A binder for this site on an ASCH domain-containing protein from Bacteroidales has several kinds of chemistry to satisfy at once. The target's helices present greasy and aromatic side chains beside charged ones, while nearby loops and strands offer backbone groups that need hydrogen-bond partners if they are taken out of water. Our starting point is an 81-residue minibinder. Its structures, and the direction of every change in binding, are computed predictions that no measurement has confirmed.

Target sequence: MMEIKHRIQFGCDTDELADKVLSGEKTATSSLYDYSLMNQEEIKVNECASILDSQGKEKCIVKIERIEIVDFQDITEEFAVNEGDGCLDNWIKIHTEYYSSLLEKIDKKLTGRTKLVCEWFSVVSSNN

Starting binder: QQAAERMSPEDRRFYERFLRGMRRYYERLVARGELSPEKQRELQALLDALERAIRSGSDKAEVRALMRRAFAVVGATPEPL

Here is the predicted structure of the unmutated complex.
């Protein structure tokens, strides 16, 4: 079993998103590239992460399968479904609101060229 | 020992942009009355410390720790979705 090196707690709807990972509905996540440069620990393909609920309790363990840097405007319908958002229109609505708020805190605006770190994963362990 | 992680010119530009952005955001929060006096004092001190660390060419770990502390004062974390 691979070492658990990372912890992921989703930035909003934390319990809902964690449950979607556990159920297999959510198999991908995205984050702002600008904020990834603050991290000292880079997540790498084949590393494992603990998915946390809103209380910080582990819901499941995932293995990172794939990582890509993607412009906001290039997010696909398939990725929006993999994130658990149902369709691209809903994904855009949610992430426009969320990313705009985060970028505002560093006096930046969301644009189509804003870079995202996209990570795909699969559940490798869960406790009932 | 030499500095373990020296600030490159690209790193310095990133940190300076972060500092300017956070100071502008801080000014907007103060103007809106959305920051308690305690948090104003705390954030001001952190931004001043961050400015000094950037100017002195401190190692990247120190600069990033200050950035994280300043961001935490405004109550948001840049978590994924």
């Amino acid at each position: 079993m691979m070492e658990i090196k990372h912890r992921i707690q989703f930035g909003c709807d934390t319990d809902e998103l964690a449950d979607k990972v556990l159920s297999g509905e959510k198999t991908a996540t995205s984050s702002l590239y600008d904020y990834s440069l603050m991290n000292q620990e880079e997540i790498k393909v084949n590393e494992c992460a603990s998915i946390l609920d809103s209380q910080g309790k582990e819901k499941c363990i995932v293995k990172i399968e794939r990582i890509e840097i993607v412009d906001f405007q290039d997010i696909t319908e398939e990725f929006a479904v993999n994130e658990g958002d149902g369709c691209l229109d809903n994904w855009i609505k949610i992430h426009t609101e969320y990313y705009s708020s985060l970028l505002e805190k560093i006096d930046k605006k969301l644009t189509g060229r804003t870079k995202l770190v996209c990570e795909w994963f699969s559940v490798v362990s869960s406790n009932n | 020992q030499q500095a373990a992680e020296r600030m490159s010119p690209e790193d310095r530009r990133f940190y300076e942009r972060f500092l300017r952005g956070m100071r502008r955001y801080y000014e907007r929060l103060v103007a809106r009355g959305e920051l308690s006096p305690e948090k104003q004092r705390e954030l001001q001190a952190l931004l001043d410390a961050l400015e000094r660390a950037i100017r002195s060419g401190s190692d990247k770990a120190e600069v990033r720790a200050l950035m994280r502390r300043a961001f935490a004062v405004v109550g948001a974390t840049p978590e994924p979705l």

The binder's first and third helices lie against the target around Tyr35, Met38 and Lys105, and its C-terminal tail reaches toward the target's Gly11 and Tyr98. Each variant makes replacements in the incumbent, the best binder so far.

With tyrosine in place of both Arg68 and Phe71 in the third helix, predicted binding is weaker. Arg68 had rested against target Met38 and hydrogen-bonded to its backbone, while Phe71 met target Tyr35 and Lys105. The variant cannot be placed reliably on the target, and neither replacement can be blamed alone. The starting design stays.

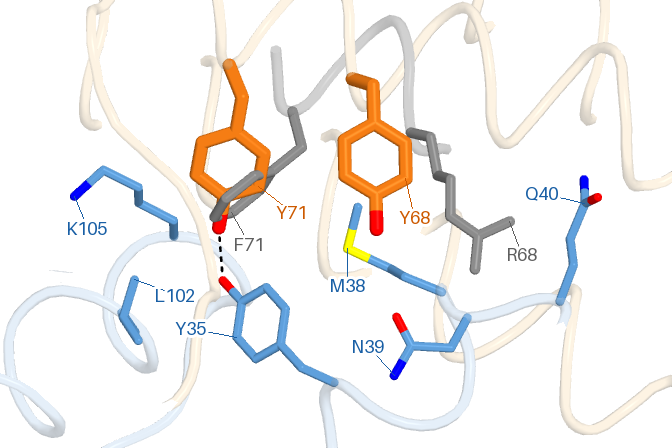
Tyrosine in place of Arg68 and Phe71 near target Tyr35, Met38 and Lys105, with old side chains gray, new ones orange and target residues blue. Here and below, any dashes link polar atoms that lie close in one sampled model; some don't hold up in repeat predictions, and the text doesn't count them.

Isoleucine in place of Glu79, in the tail, is predicted to destabilize the complex greatly. The glutamate touched target Gly11 and bonded through its backbone to Tyr98. A greasy, beta-branched residue may disfavor that tail shape, but there is no dependable model of the variant to check.

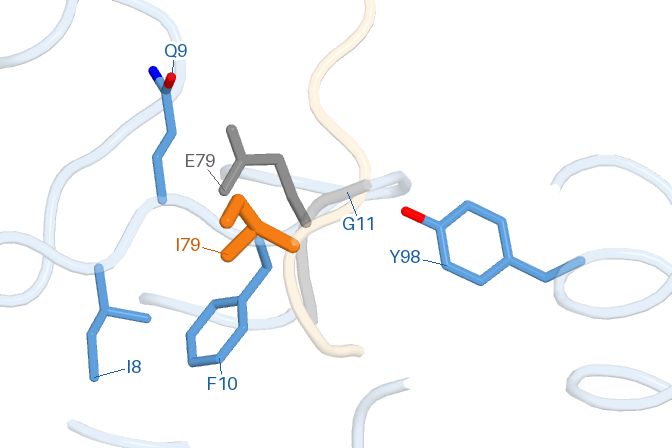
Isoleucine in place of Glu79, beside target Gln9, Gly11 and Tyr98.

Histidine in place of both Arg68 and Leu81 gives much weaker predicted binding. The terminal leucine had nestled among target Gly11, Cys12, Leu17, His95 and Tyr98, with backbone hydrogen bonds to Lys26, Thr29 and Ser30. A polar ring plausibly suits that pocket poorly, though the new binding mode is uncertain and the loss of Arg68 may also matter.

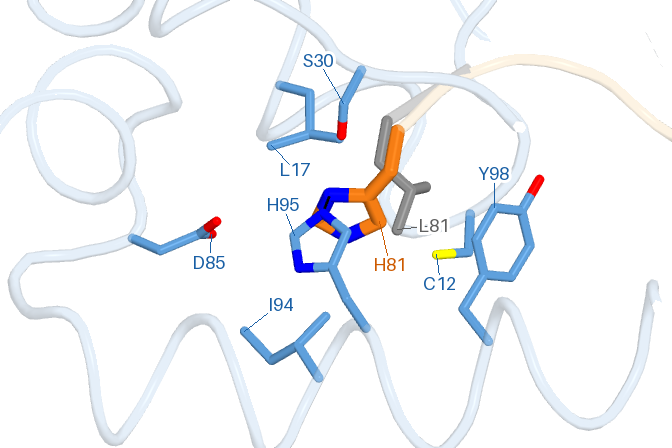
Histidine in place of Leu81, among target Cys12, Leu17, His95 and Tyr98.

Phenylalanine in place of Pro78 is predicted to stabilize the complex. From this tail position proline reached only target Tyr35, whereas the aromatic ring also meets Met38 and Leu102. Binder Phe14 gains contact with target Tyr35, Met38 and Ile106 as well. Fuller coverage of this hydrophobic patch probably outweighs some lost first-helix contacts with target Glu104 and Asp107. This variant becomes the incumbent.

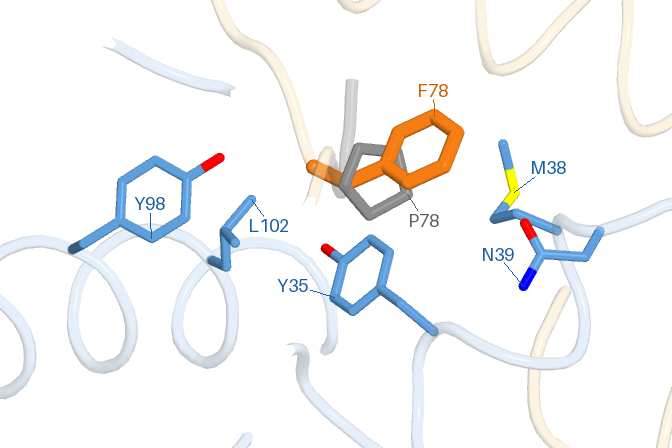
Phenylalanine in place of Pro78, near target Tyr35, Met38 and Leu102.

Predicted binding is far weaker with lysine in place of Arg64, in the third helix. Arginine lay against target Met38 and Gln40, and lysine keeps only Met38, while binder Phe14 trades target Tyr35 for Asp34. The charge is unchanged, so arginine's reach and broad, flat tip may be what counts in this setting.

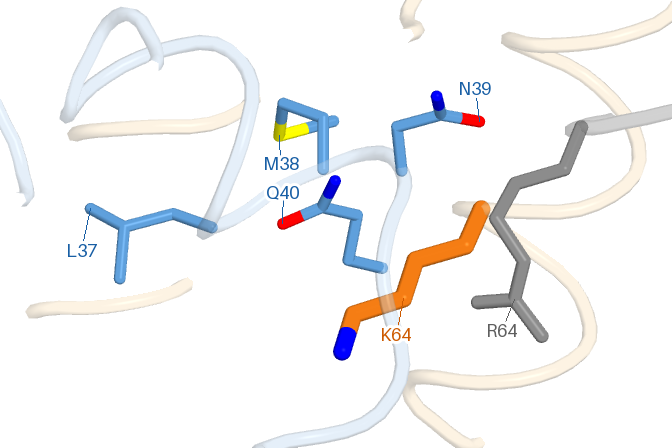
Lysine in place of Arg64, beside target Met38 and Gln40.

The next variant puts valine in place of Tyr25, lysine in place of Arg64 and leucine in place of Val74, and is predicted to destabilize the complex strongly. In the first helix, Val25 keeps the contact with target Lys105 and adds Ile106 and Asp107. Lys64 bonds to the backbone of target Asn39, and Leu74 grazes Lys105. Binder Phe14, however, leaves target Tyr35, Met38 and Ile106, which may cost more than those gains return.

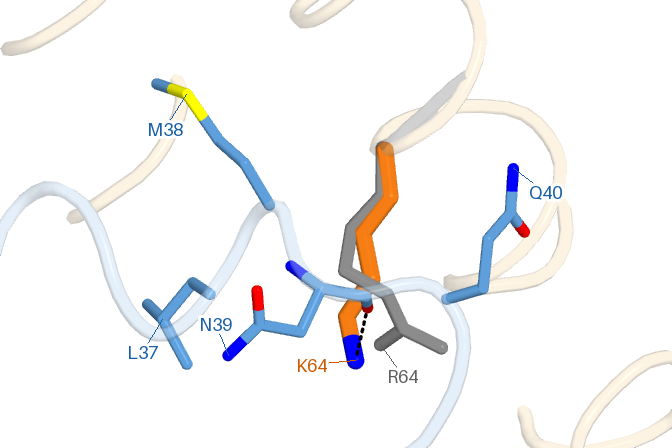
Lysine in place of Arg64 near target Leu37, Met38 and Asn39, with the old binder superimposed on the new pose.

Methionine in place of Arg24, lysine in place of Arg64 and glutamine in place of Glu79 together make predicted binding much weaker. Met24, in the first helix, touches target Asp107 but cannot reproduce arginine's salt bridge to it. Lys64 and Gln79 find hydrogen bonds to target Asn39 and Gln9, respectively. These apparently do not compensate for the missing charge pair and for Phe14's withdrawal from target Tyr35 and Ile106.

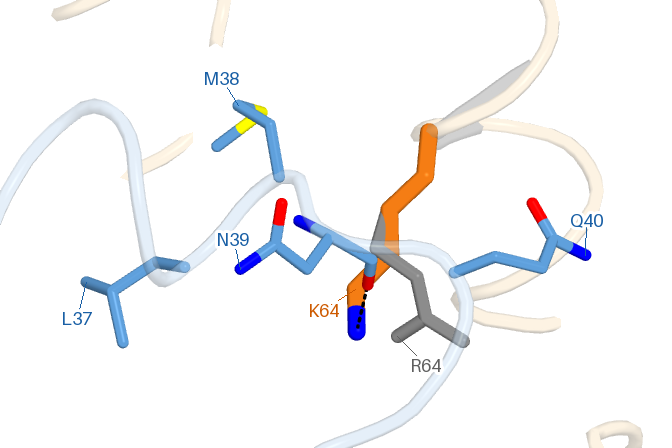
Lysine in place of Arg64 beside target Met38, Asn39 and Gln40, with the old binder laid over the new pose.

With leucine in place of Arg20, asparagine in place of Arg28 and leucine in place of Pro80, predicted binding weakens sharply. The first-helix arginines had formed salt bridges with target Asp107 and Glu104, respectively, and Pro80 shared a backbone hydrogen bond with target Gly11. Lost charge pairing and a floppier tail are both reasonable suspects, but no trustworthy arrangement of the complex emerges.

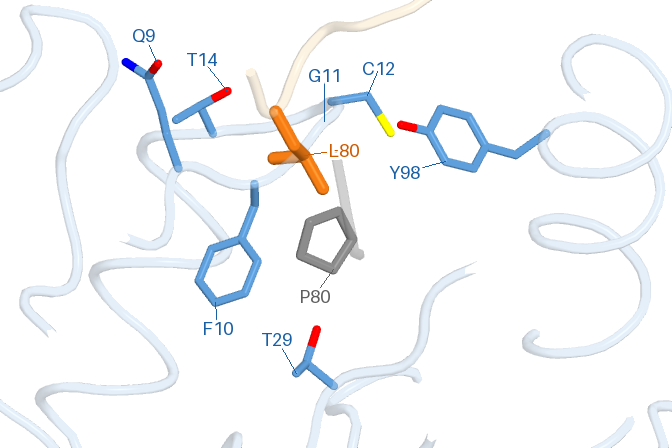
Leucine in place of Pro80 near target Phe10, Gly11 and Cys12, with the variant superimposed on the earlier design's pose.

Isoleucine in place of Met22 and methionine in place of Phe78 are predicted to destabilize the complex substantially. Ile22, in the first helix, only brushes target Lys105, where methionine made fuller contact. Met78 keeps target Tyr35 and Met38 but loses Leu102, and Phe14 loses target Tyr35 and Ile106. Thinner hydrophobic coverage is a plausible cause. The incumbent keeps Phe78.

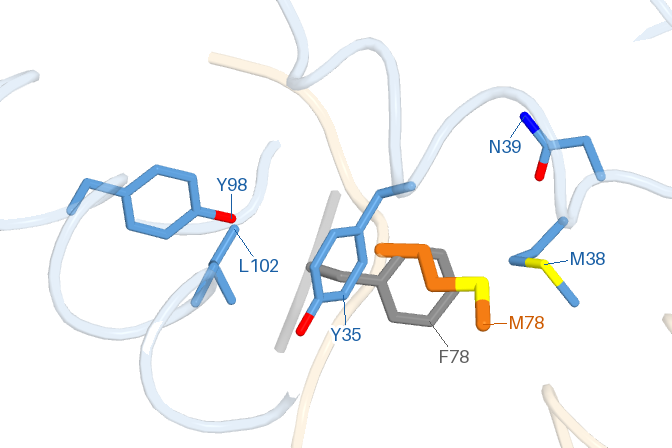
Methionine in place of Phe78, near target Tyr35, Met38 and Leu102.

Lysine in place of Arg64, leucine in place of Phe71 and asparagine in place of Glu79 together give stronger predicted binding. Lys64 bonds to the backbone of target Asn39. Leu71 keeps target Lys105 but gives up Tyr35 and Leu102. In the tail, Asn79 adds a hydrogen bond to the backbone of target Gln9, and the backbone of Thr77 gains one to target Tyr98.

Since Lys64 alone was unfavorable, its companions seem to change the balance, perhaps by seating the tail better, though their contributions cannot be separated. All three pass into the new incumbent.

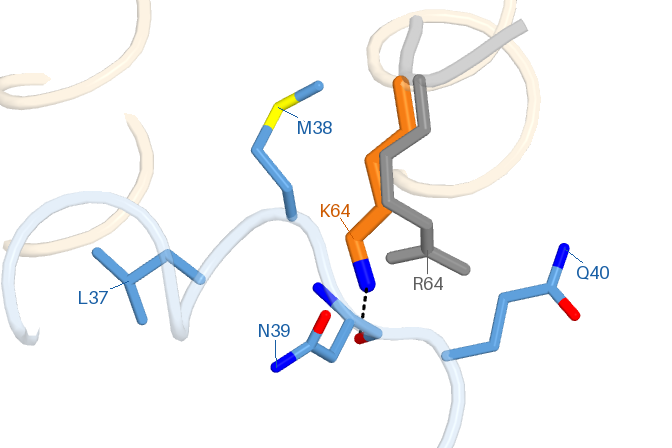
Lysine in place of Arg64, alongside target Met38 and Asn39.

Predicted binding is much weaker with aspartate in place of Gly21 and asparagine in place of Thr77. The first-helix glycine sat just within reach of target residues Glu104 to Asp107. Aspartate puts a negative charge close to target Asp107, making repulsion a likely cause. Asn77 hydrogen-bonds to target Gly11 and Tyr98, but its separate effect is unknown.

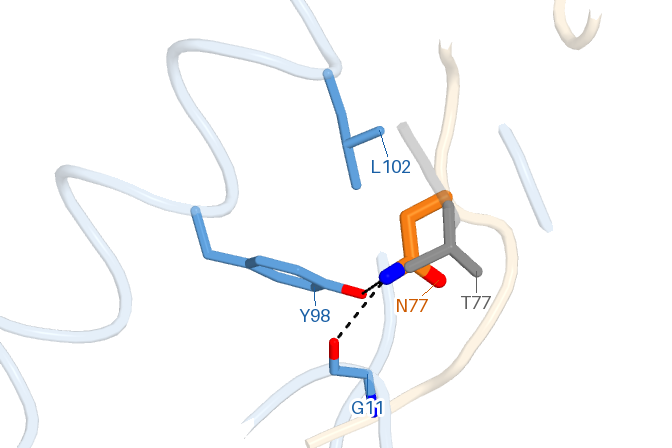
Asparagine in place of Thr77, near target Gly11, Tyr98 and Leu102.

Proline in place of Phe78, combined with phenylalanine in place of Asn79, is predicted to destabilize the complex. Phe79 lies along target Gln9, Phe10 and Gly11 but lacks asparagine's hydrogen bond to Gln9. Pro78 here reaches the same target residues as the ring it replaces, so the cost may lie in that missing bond or in Phe14's loss of target Tyr35 and Met38.

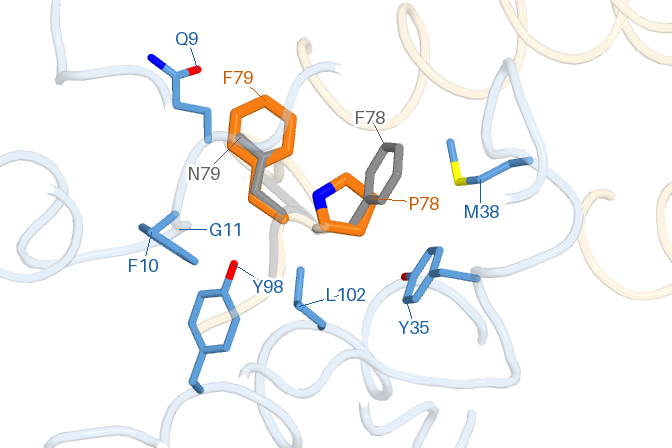
Proline in place of Phe78 and phenylalanine in place of Asn79, near target Gln9, Tyr35 and Tyr98.

Tyrosine in place of Ala76 and tryptophan in place of Leu81 leave predicted binding far weaker. In the tail, Tyr76 exchanges target Lys105 for Tyr35 and Leu102. Trp81 contacts target Thr29 and Phe121, abandoning leucine's pocket and its backbone bonds to Lys26 and Ser30. The indole may be too bulky to fit where leucine did.

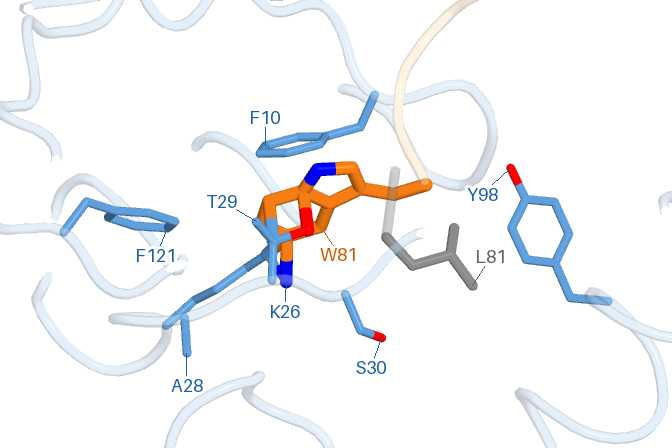
Tryptophan in place of Leu81, near target Lys26, Thr29, Ser30 and Phe121.

Tyrosine in place of Lys64 is predicted to destabilize the complex severely. The ring touches target Leu37, Met38 and Gln40, and bonds to the backbone of Leu37 instead of Asn39. These contacts do not explain so large a loss, and the incumbent retains lysine.

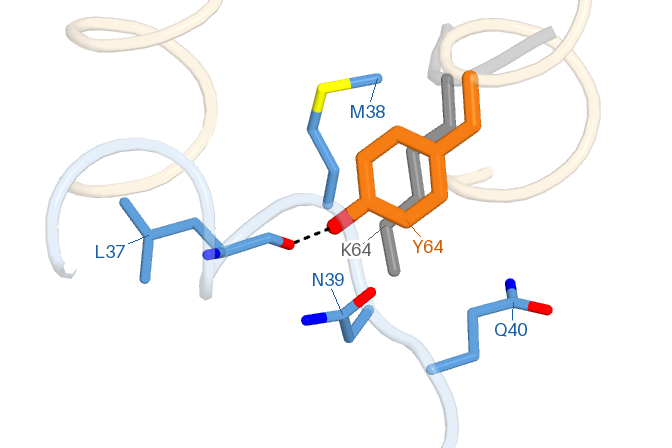
Tyrosine in place of Lys64, beside target Leu37, Met38, Asn39 and Gln40.

A variant with asparagine in place of Phe14 and tyrosine in place of both Met22 and Arg68 has much weaker predicted binding. Phe14 had spanned target Asp34, Tyr35, Leu37, Met38 and Ile106, whereas the small, polar asparagine reaches only Leu37. Tyr22 preserves contact with target Lys105, but Tyr68 scarcely meets Met38 and loses the hydrogen bond to it. Uncovering the hydrophobic patch probably contributes.

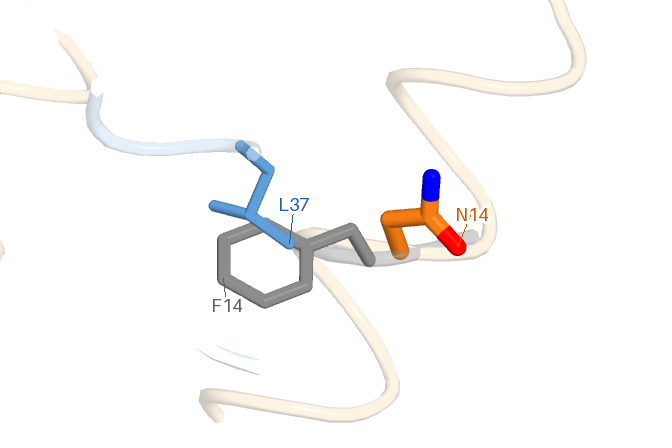
Asparagine in place of Phe14 beside target Leu37, with the old binder superimposed on the new pose.

Glutamate in place of Arg17 and leucine in place of Val74 are predicted to stabilize the complex. In the first helix, Arg17 had leaned on target Ile106 and Lys108. Glutamate only skims Lys108, though its charge may suit that neighbor better. In the third helix, Leu74 turns a glancing contact with target Lys105 into a hydrogen bond from its own backbone.

Binder Tyr15 and Phe18 also gain target Met38, perhaps making up for Phe14's loss of Tyr35 and Ile106. Neither replacement is tested alone, and both are carried forward.

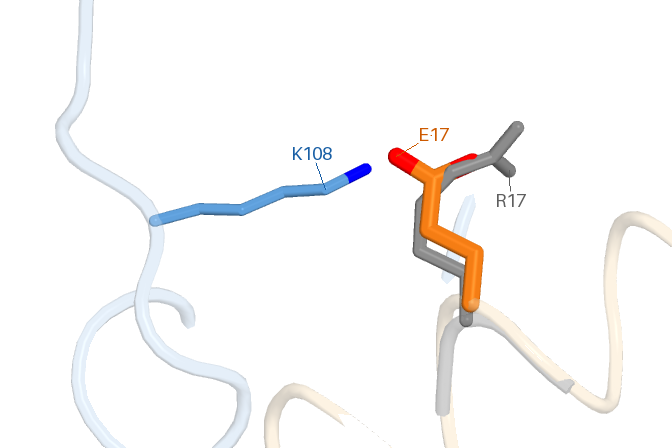
Glutamate in place of Arg17 beside target Lys108, with the old binder laid over the new pose.

This incumbent is the best design overall, with a confidently modelled interface and far stronger predicted binding than the start. It carries Glu17, Lys64, Leu71, Leu74, Phe78 and Asn79.

Final binder: QQAAERMSPEDRRFYEEFLRGMRRYYERLVARGELSPEKQRELQALLDALERAIRSGSDKAEVKALMRRALAVLGATFNPL

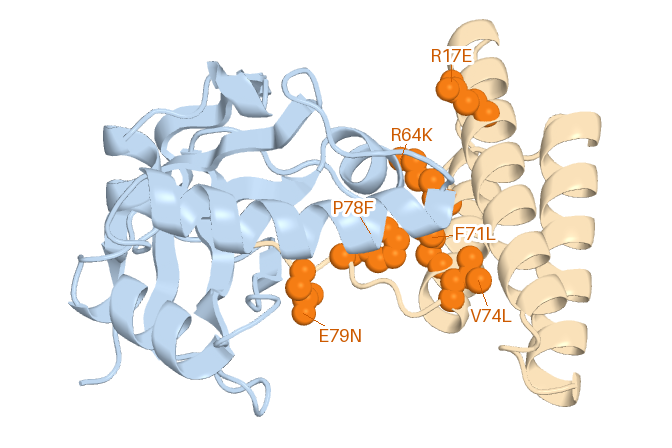
The final complex, with the target pale blue, the binder pale orange and side chains that differ from the start as orange spheres.

The predictions favor a binder that covers the target's Tyr35 and Met38 with aromatic side chains at positions 14, 18 and 78. Phe78 has the clearest support, since it helps as a lone replacement. Around that patch, they favor arginines at 24 and 28 facing the target's acidic Asp107 region, and long basic side chains at 64 and 68 near target Met38 and Asn39. Lysine at 64 is favored only in the company of Leu71 and Asn79, just as Glu17 and Leu74 are supported only as a pair.

In the tail, the favored pattern is a small hydrogen-bonding residue at 79, proline at 80 and leucine at 81, with the backbone bonded to the target. The predictions argue directly against tyrosine at 64 and isoleucine at 79. More tentatively, because these came in combinations, they discourage a negative charge at 21, a small polar residue at 14, a ring at 68 or 81, and removal of the first helix's salt bridges.